# Shaping a minibinder against the archaeal protein ENW04_00550

The target was ENW04_00550, an archaeal protein, and the sequence used may be just one domain of it.

Target sequence: MLTSKQCSLLLRLARESIQNYFENKKTLLPKEKNFQEKKGVFVTLREKGRLRGCIGLPYPRLPLGEAVVHAAKAAAFSDPRFPPLCKKELDKLEIEISILTEPREINIKKESDIKKIKPGRDGIIIYYHGYSGLLLPQVATEYKMNAKQFLEATCQKAGLSKDAWKMEGCKILTFQAQVFSEKKKNKK

The starting design was a helical minibinder of 67 residues, which modeling could not seat on the target with confidence.

Starting sequence: NIFDAYFRHFRRLVREIRRDGPDPQRRQRVKHFLFFLSLLRARSRRLRRSQRRLMRLTERVLARIDQ

Folding the sequences together gives this model.
């Protein structure tokens, strides 16, 4: 678990990486020891409470600091659902970071196994023959999903049927996330 | 299919470059997109082929910008 100070540093790093992109500057990485560990990361950008970009690297491939920099830039400029961020949007952005635990496979074959999934605590990853989908833990809370609904939604996110979790060869993994965001300013 | 969305994004980027020309920010977007593609975990032979194809296409666009 990162401290509040470390979380603030990562949020500033994410914002700096987007700002520096417009200025063709490189972003300097902090020397913080915990940022040298490889972690899965998602960066979520919102404007006025609405999703503006959300991109991540769920498996630990880069040190945390680097992962945040690249995920922030991808969310801003490489999310296929949105046009690239323009400079004047910077002041309207709210940045959220999710730091993922390493995903662990769980065995779910029958309805009674679904209770192993804890909505709000767990995120889900599904793999089936090259199809994949991921939902972050906070998605279940935001949409008030129970464990079955959350599993079904993750299957659909992967482009699979709601009951794909029953299929032989379907790989189901869970993870947890530390989720933190920039503090909201008072109403304007 | 995750790479279908990234192919659509690539085509959009190419259209922007054709319409408005290359510039330092578009060059940087192409470079970053290429690097980001290299970090994606493709778990099947089909997905790895799609990933490699899109990376090669993106490399060619970057090379043309740099000429």
């Amino acid at each position: 678990m990162l401290t509040s100070k470390q979380c603030s540093l990562l949020l500033r790093l994410a914002r700096e990486s987007i700002q520096n992109y417009f200025e063709n500057k490189k972003t300097l990485l902090p020397k913080e020891k915990n940022f040298q560990e490889k972690k899965g990361v998602f960066v979520t950008l919102r404007e006025k409470g609405r999703l503006r970009g959300c991109i991540g690297l769920p498996y630990p491939r880069l040190p945390l600091g680097e992962a945040v920099v690249h995920a922030a830039k991808a969310a801003a400029f490489s999310d296929p659902r949105f046009p690239p961020l323009c400079k004047k949007e910077l002041d309207k952005l709210e940045i959220e970071i999710s730091i993922l635990t390493e995903p662990r496979e769980i065995n779910i074959k029958k309805e009674s196994d679904i209770k192993k999934i804890k909505p709000g605590r767990d995120g889900i990853i599904i793999y089936y023959h090259g199809y994949s989908g991921l939902l972050l833990p906070q998605v279940a809370t935001e949409y008030k999903m129970n464990a079955k609904q959350f599993l079904e939604a993750t299957c659909q996110k992967a482009g699979l049927s709601k009951d794909a979790w029953k299929m032989e060869g379907c790989k189901i993994l869970t993870f947890q996330a530390q989720v933190f965001s920039e503090k909201k300013k008072n109403k304007k | 299919n995750i790479f279908d969305a990234y192919f659509r994004h690539f085509r959009r980027l190419v259209r922007e470059i054709r319409r408005d020309g290359p510039d330092p920010q578009r060059r940087q977007r192409v470079k970053h997109f290429l690097f980001f593609l290299s970090l994606l975990r493709a778990r099947s032979r089909r997905l790895r082929r799609s990933q490699r194809r899109l990376m090669r296409l993106t490399e060619r666009v970057l090379a043309r910008i740099d000429q």

Every structure and binding outcome here is a prediction, with no experimental measurement behind it. Each design was compared with the parent sequence, the best found up to that point, and all substitutions were in the binder.

## 1. Positions 29, 32 and 43

Modeling suggested that, upon changing arginine 29 to lysine, histidine 32 to aspartate and arginine 43 to tryptophan, the binder lost affinity. Neither version had a reliable placement, so contacts could not explain the loss. The starting sequence remained the parent.

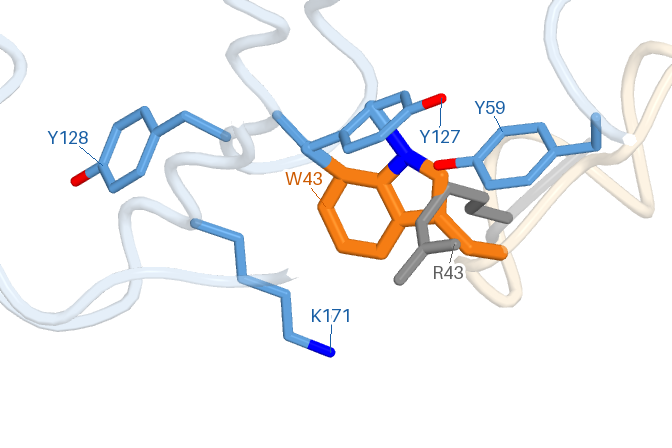
Arginine 43 to tryptophan near the target's Tyr59, Tyr127 and Lys171, with the old side chain gray, the new one orange and target residues blue. These views use one predicted model apiece and draw its polar contacts as dashes; some don't hold up in repeat predictions, and the text doesn't count them.

## 2. Position 32

Histidine 32 to aspartate alone, evaluated against the target, gave a predicted gain in affinity. The binder now settled into a defined position, with Asp32 on its second helix forming a salt bridge to the target's Lys73. A carboxylate complements lysine's positive charge as a mostly neutral histidine cannot, which probably helped anchor the helix. It also implied that Lys29, Trp43 or both had outweighed this benefit earlier. Asp32 was carried forward.

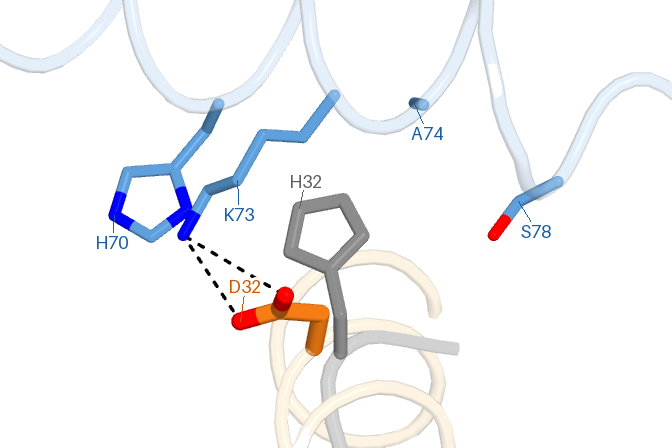
Histidine 32 to aspartate beside the target's His70 and Lys73.

## 3. Position 29

With arginine 29 to glutamine, the computed verdict for binding was severe impairment. On the second helix, Arg29 had lain against the target's Tyr21 and Pro84, whereas the variant had no dependable pose. Arginine's long chain and flat, charged tip suit ring surfaces, and the shorter, neutral glutamine probably could not cover them.

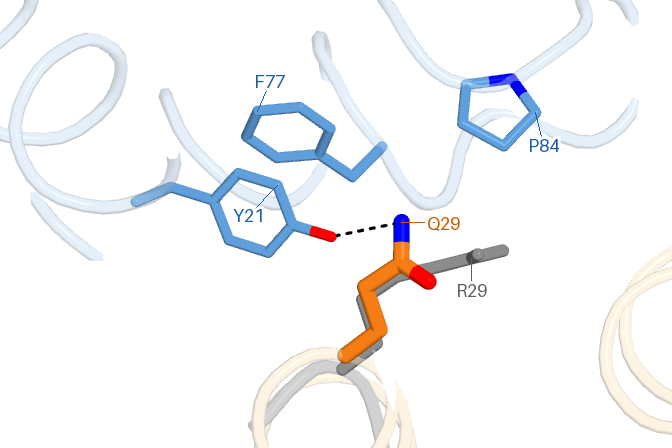
Arginine 29 to glutamine near the target's Tyr21, Phe77 and Pro84.

## 4. Position 32

Aspartate 32 to tryptophan was predicted to bind far more loosely than the parent sequence. The binder could no longer be placed reliably. Tryptophan is bulky and cannot form the salt bridge with the target's Lys73, supporting the idea that this position needed negative charge.

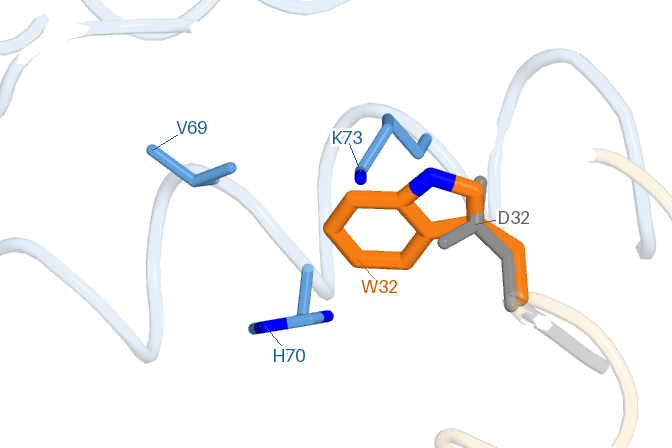
Aspartate 32 to tryptophan, overlaid on the parent's pose, near the target's His70 and Lys73.

## 5. Positions 9, 29 and 40

Modeling indicated that, upon changing histidine 9 to glutamate, arginine 29 to tyrosine and leucine 40 to glutamate, the binder lost much of its affinity. His9, on the first helix, had touched the target's Ser78 and hydrogen bonded to the backbone of Phe77, while the binder's loop residue Leu40 only grazed the target's Arg61. The pose became uncertain. Removing Arg29 again was a plausible cause, though the substitutions could not be separated.

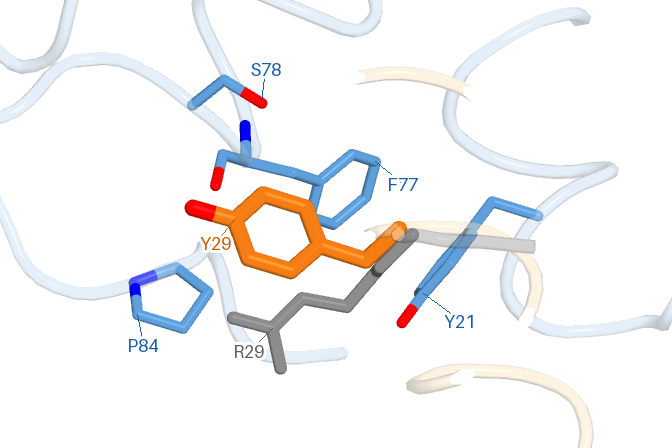
Arginine 29 to tyrosine, overlaid on the parent's pose, near the target's Tyr21, Phe77 and Pro84.

## 6. Position 50

Serine 50 to alanine showed a gain in computed affinity. Neither residue, on the third helix, made lasting contact with the target. Alanine favors helices more than serine does, so it may have steadied the binder's fold. Ala50 joined the parent sequence.

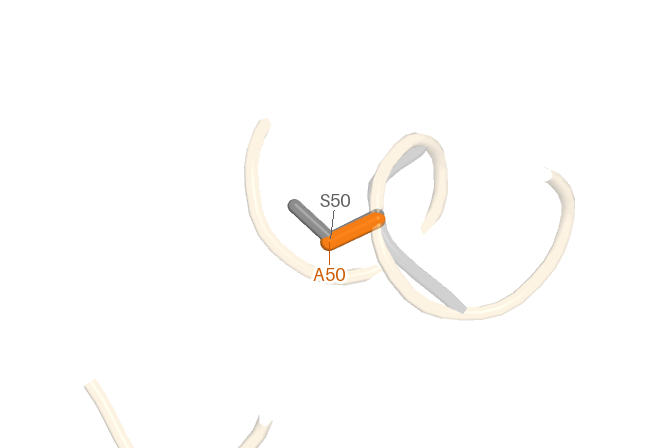
Serine 50 to alanine, with no target residue close enough to draw.

## 7. Position 36

When phenylalanine 36 to tyrosine was introduced, the prediction was badly impaired binding. Phe36 had reached from the second helix into a hydrophobic patch formed by the target's Ile55, Leu57 and Ala74. Tyrosine adds only a hydroxyl, yet the pose became unreliable, probably because that polar group found neither room nor a partner there.

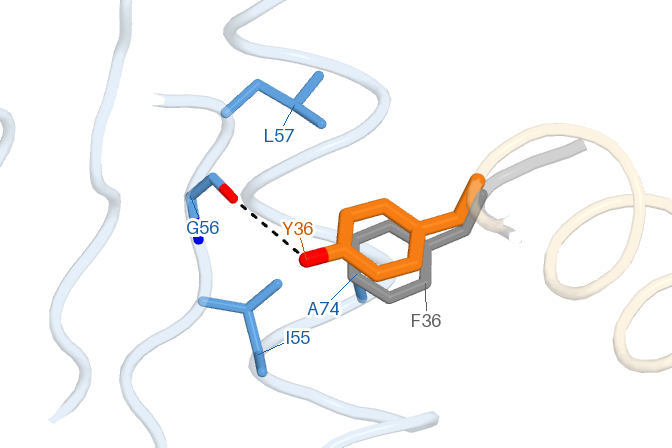
Phenylalanine 36 to tyrosine among the target's Ile55, Leu57 and Ala74.

## 8. Position 38

Serine 38 to lysine came out as probably looser than the parent in the model. Both residues, on the second helix, only brushed the target's Arg61. Added positive charge near an arginine may have been unfavorable, but the contacts showed no clear cause.

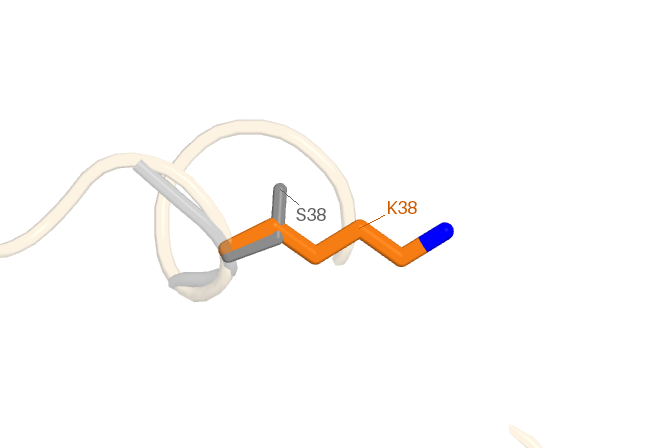
Serine 38 to lysine, with no target residue close enough to draw.

## 9. Positions 40, 43 and 64

Modeling suggested that changing leucine 40 to methionine, arginine 43 to phenylalanine and arginine 64 to alanine cost the binder affinity. The loop residue Arg43 had rested on the target's Tyr127, near the like charge of Lys171. Phe43 removed that pairing and also reached the target's Tyr59. Met40 made only glancing contact with the target's Arg61, and position 64, on the third helix, stayed off the interface. These seemingly harmless changes did not explain the loss.

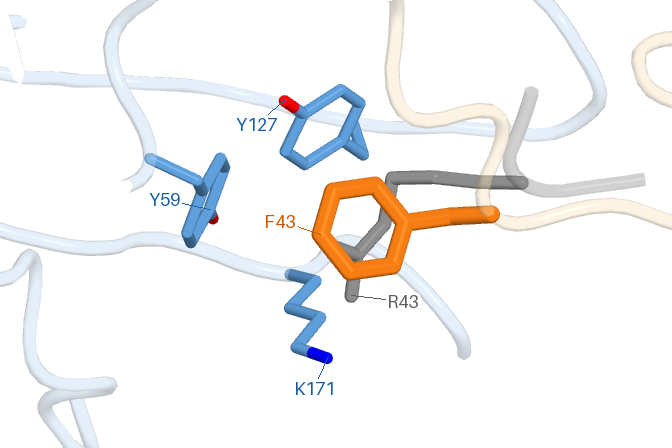
Arginine 43 to phenylalanine near the target's Tyr59, Tyr127 and Lys171.

## 10. Positions 2 and 43

Isoleucine 2 to glutamine, paired with arginine 43 to phenylalanine, gave a predicted loss in affinity. Phe43 again met both target tyrosines. At the binder's N-terminal end, Gln2 skimmed the target's Gly130 and Ser132, where Ile2 had made no persistent contact. Once more, the contacts offered no explanation.

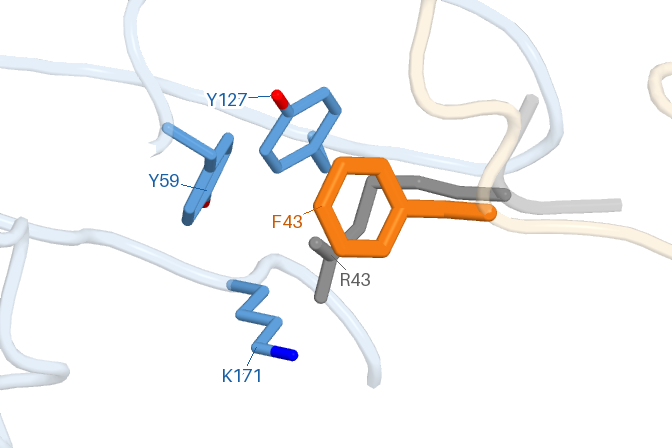
Arginine 43 to phenylalanine beside the target's Tyr59, Tyr127 and Lys171.

## 11. Positions 6 and 43

With tyrosine 6 to tryptophan and arginine 43 to phenylalanine, the computed verdict was improvement. On the first helix, Tyr6 had touched the target's Pro80, and the larger Trp6 extended to Ile55 as well. Phe43 lay against the target's Tyr59 and Tyr127, although the binder's Arg41 now came near the like-charged target Arg61. Broader hydrophobic contact may have helped, but neither substitution was tested alone. Both were carried forward.

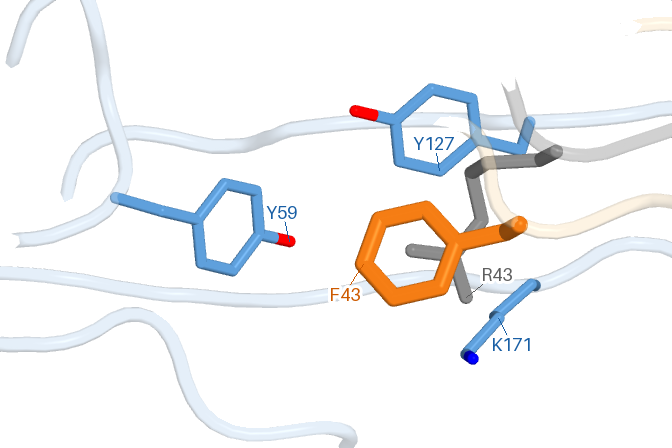
Arginine 43 to phenylalanine, shown with the target's Tyr59, Tyr127 and Lys171.

## 12. Positions 25 and 39

Glutamine 25 to methionine with leucine 39 to phenylalanine was predicted to be far looser than the parent. Both sat on the second helix. Gln25 had leaned on the target's Tyr21 and hydrogen bonded to the backbone of Phe22, while Leu39 nestled against the target's Leu57 and Leu62. Methionine lacks the amide for that bond, and phenylalanine may have crowded the leucines. Either could explain why the binder lost its defined pose.

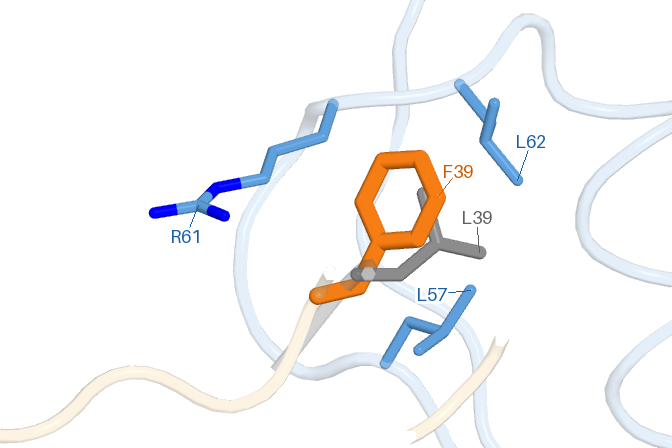
Leucine 39 to phenylalanine near the target's Leu57, Arg61 and Leu62.

## 13. Position 25

Modeling indicated that, upon changing glutamine 25 to asparagine, the binder lost a great deal of affinity. Its placement again became uncertain. Asparagine keeps the amide but is one carbon shorter, so reaching the backbone of the target's Phe22 probably mattered, though asparagine also suits helices less well.

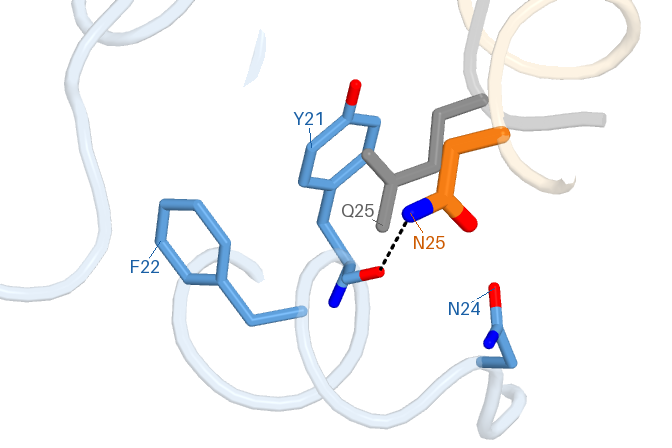
Glutamine 25 to asparagine near the target's Tyr21, Phe22 and Asn24.

## 14. Position 37

Leucine 37 to valine left predicted affinity about the same. Though next to Phe36 on the second helix, neither residue consistently touched the target, which probably explained the tolerance. The parent kept Leu37.

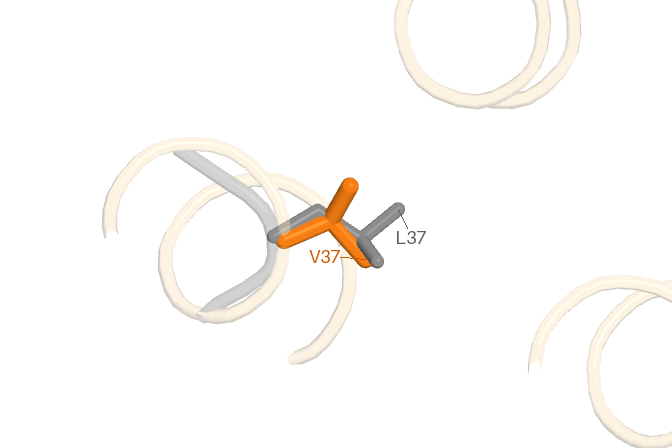
Leucine 37 to valine, with no target residue close enough to draw.

## 15. Positions 25, 29 and 43

When glutamine 25 to isoleucine, arginine 29 to glutamate and phenylalanine 43 to tyrosine were introduced, the prediction was severe impairment. No trustworthy pose remained. Ile25 could not supply the side-chain hydrogen bond, and Glu29 put a shorter, negative side chain where arginine had covered the target's Tyr21 and Pro84. Both positions had already proved sensitive, so little could be concluded about Tyr43.

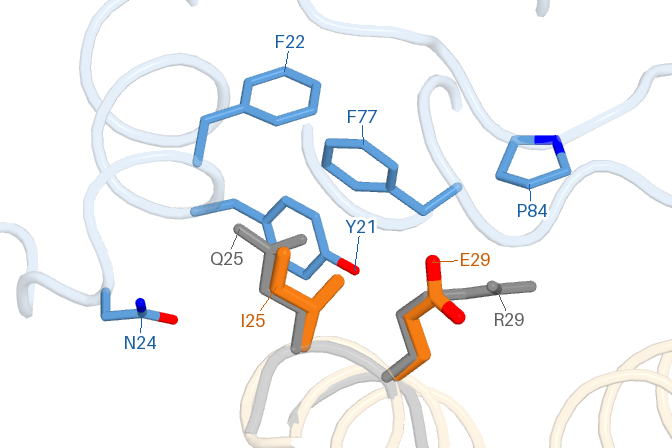
Arginine 29 to glutamate and glutamine 25 to isoleucine, overlaid on the parent's pose, near the target's Tyr21, Phe22 and Pro84.

## 16. Positions 2, 43 and 47

Isoleucine 2 to glutamine, phenylalanine 43 to histidine and leucine 47 to alanine together were modeled as probably tighter than the parent. Gln2 kept the backbone-to-backbone hydrogen bond that Ile2 had by now formed with the target's Gly130. His43 preserved contact with the target's Tyr59 and Tyr127 using a smaller, more polar ring. Ala47, on the third helix, gave up leucine's contact with Gly130. No new contact explained the gain, and no single substitution could be credited. All three were kept.

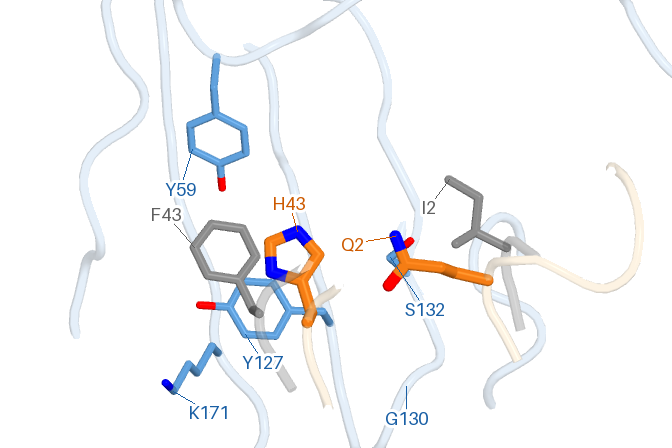
Phenylalanine 43 to histidine and isoleucine 2 to glutamine near the target's Tyr59, Tyr127 and Gly130.

## What this target wants

Design 16 was the best overall, with a confidently modeled interface and far better predicted binding than the start. It carried Gln2, Trp6, Asp32, His43, Ala47 and Ala50.

Final sequence: NQFDAWFRHFRRLVREIRRDGPDPQRRQRVKDFLFFLSLLRAHSRRARRAQRRLMRLTERVLARIDQ

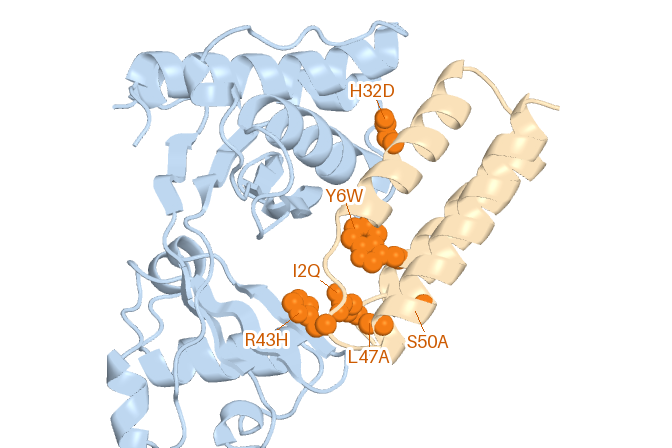
The whole final complex, with the target pale blue, the binder pale orange and side chains that differ from the start as orange spheres.

The predictions favored an interface built on the binder's second helix. It needed glutamine's long amide at 25 for the target's Phe22 backbone, arginine at 29 across Tyr21, Phe77 and Pro84, and aspartate at 32 opposite Lys73. Nonpolar Phe35, Phe36 and Leu39 covered the patch around the target's Ile55, Leu57 and Leu62.

On the first helix, Trp6 and His9 flanked the target's Pro80, and Arg12 hydrogen bonded to the backbone of Pro80 and Phe82. The best designs also had a modest ring at 43 against the target's tyrosines, though its benefit was never isolated, and helix-friendly alanine at 50.

The predictions argued against shortening the side chains at 25 or 29, replacing the charge at 32 with bulk, adding a hydroxyl at 36, or placing lysine at 38.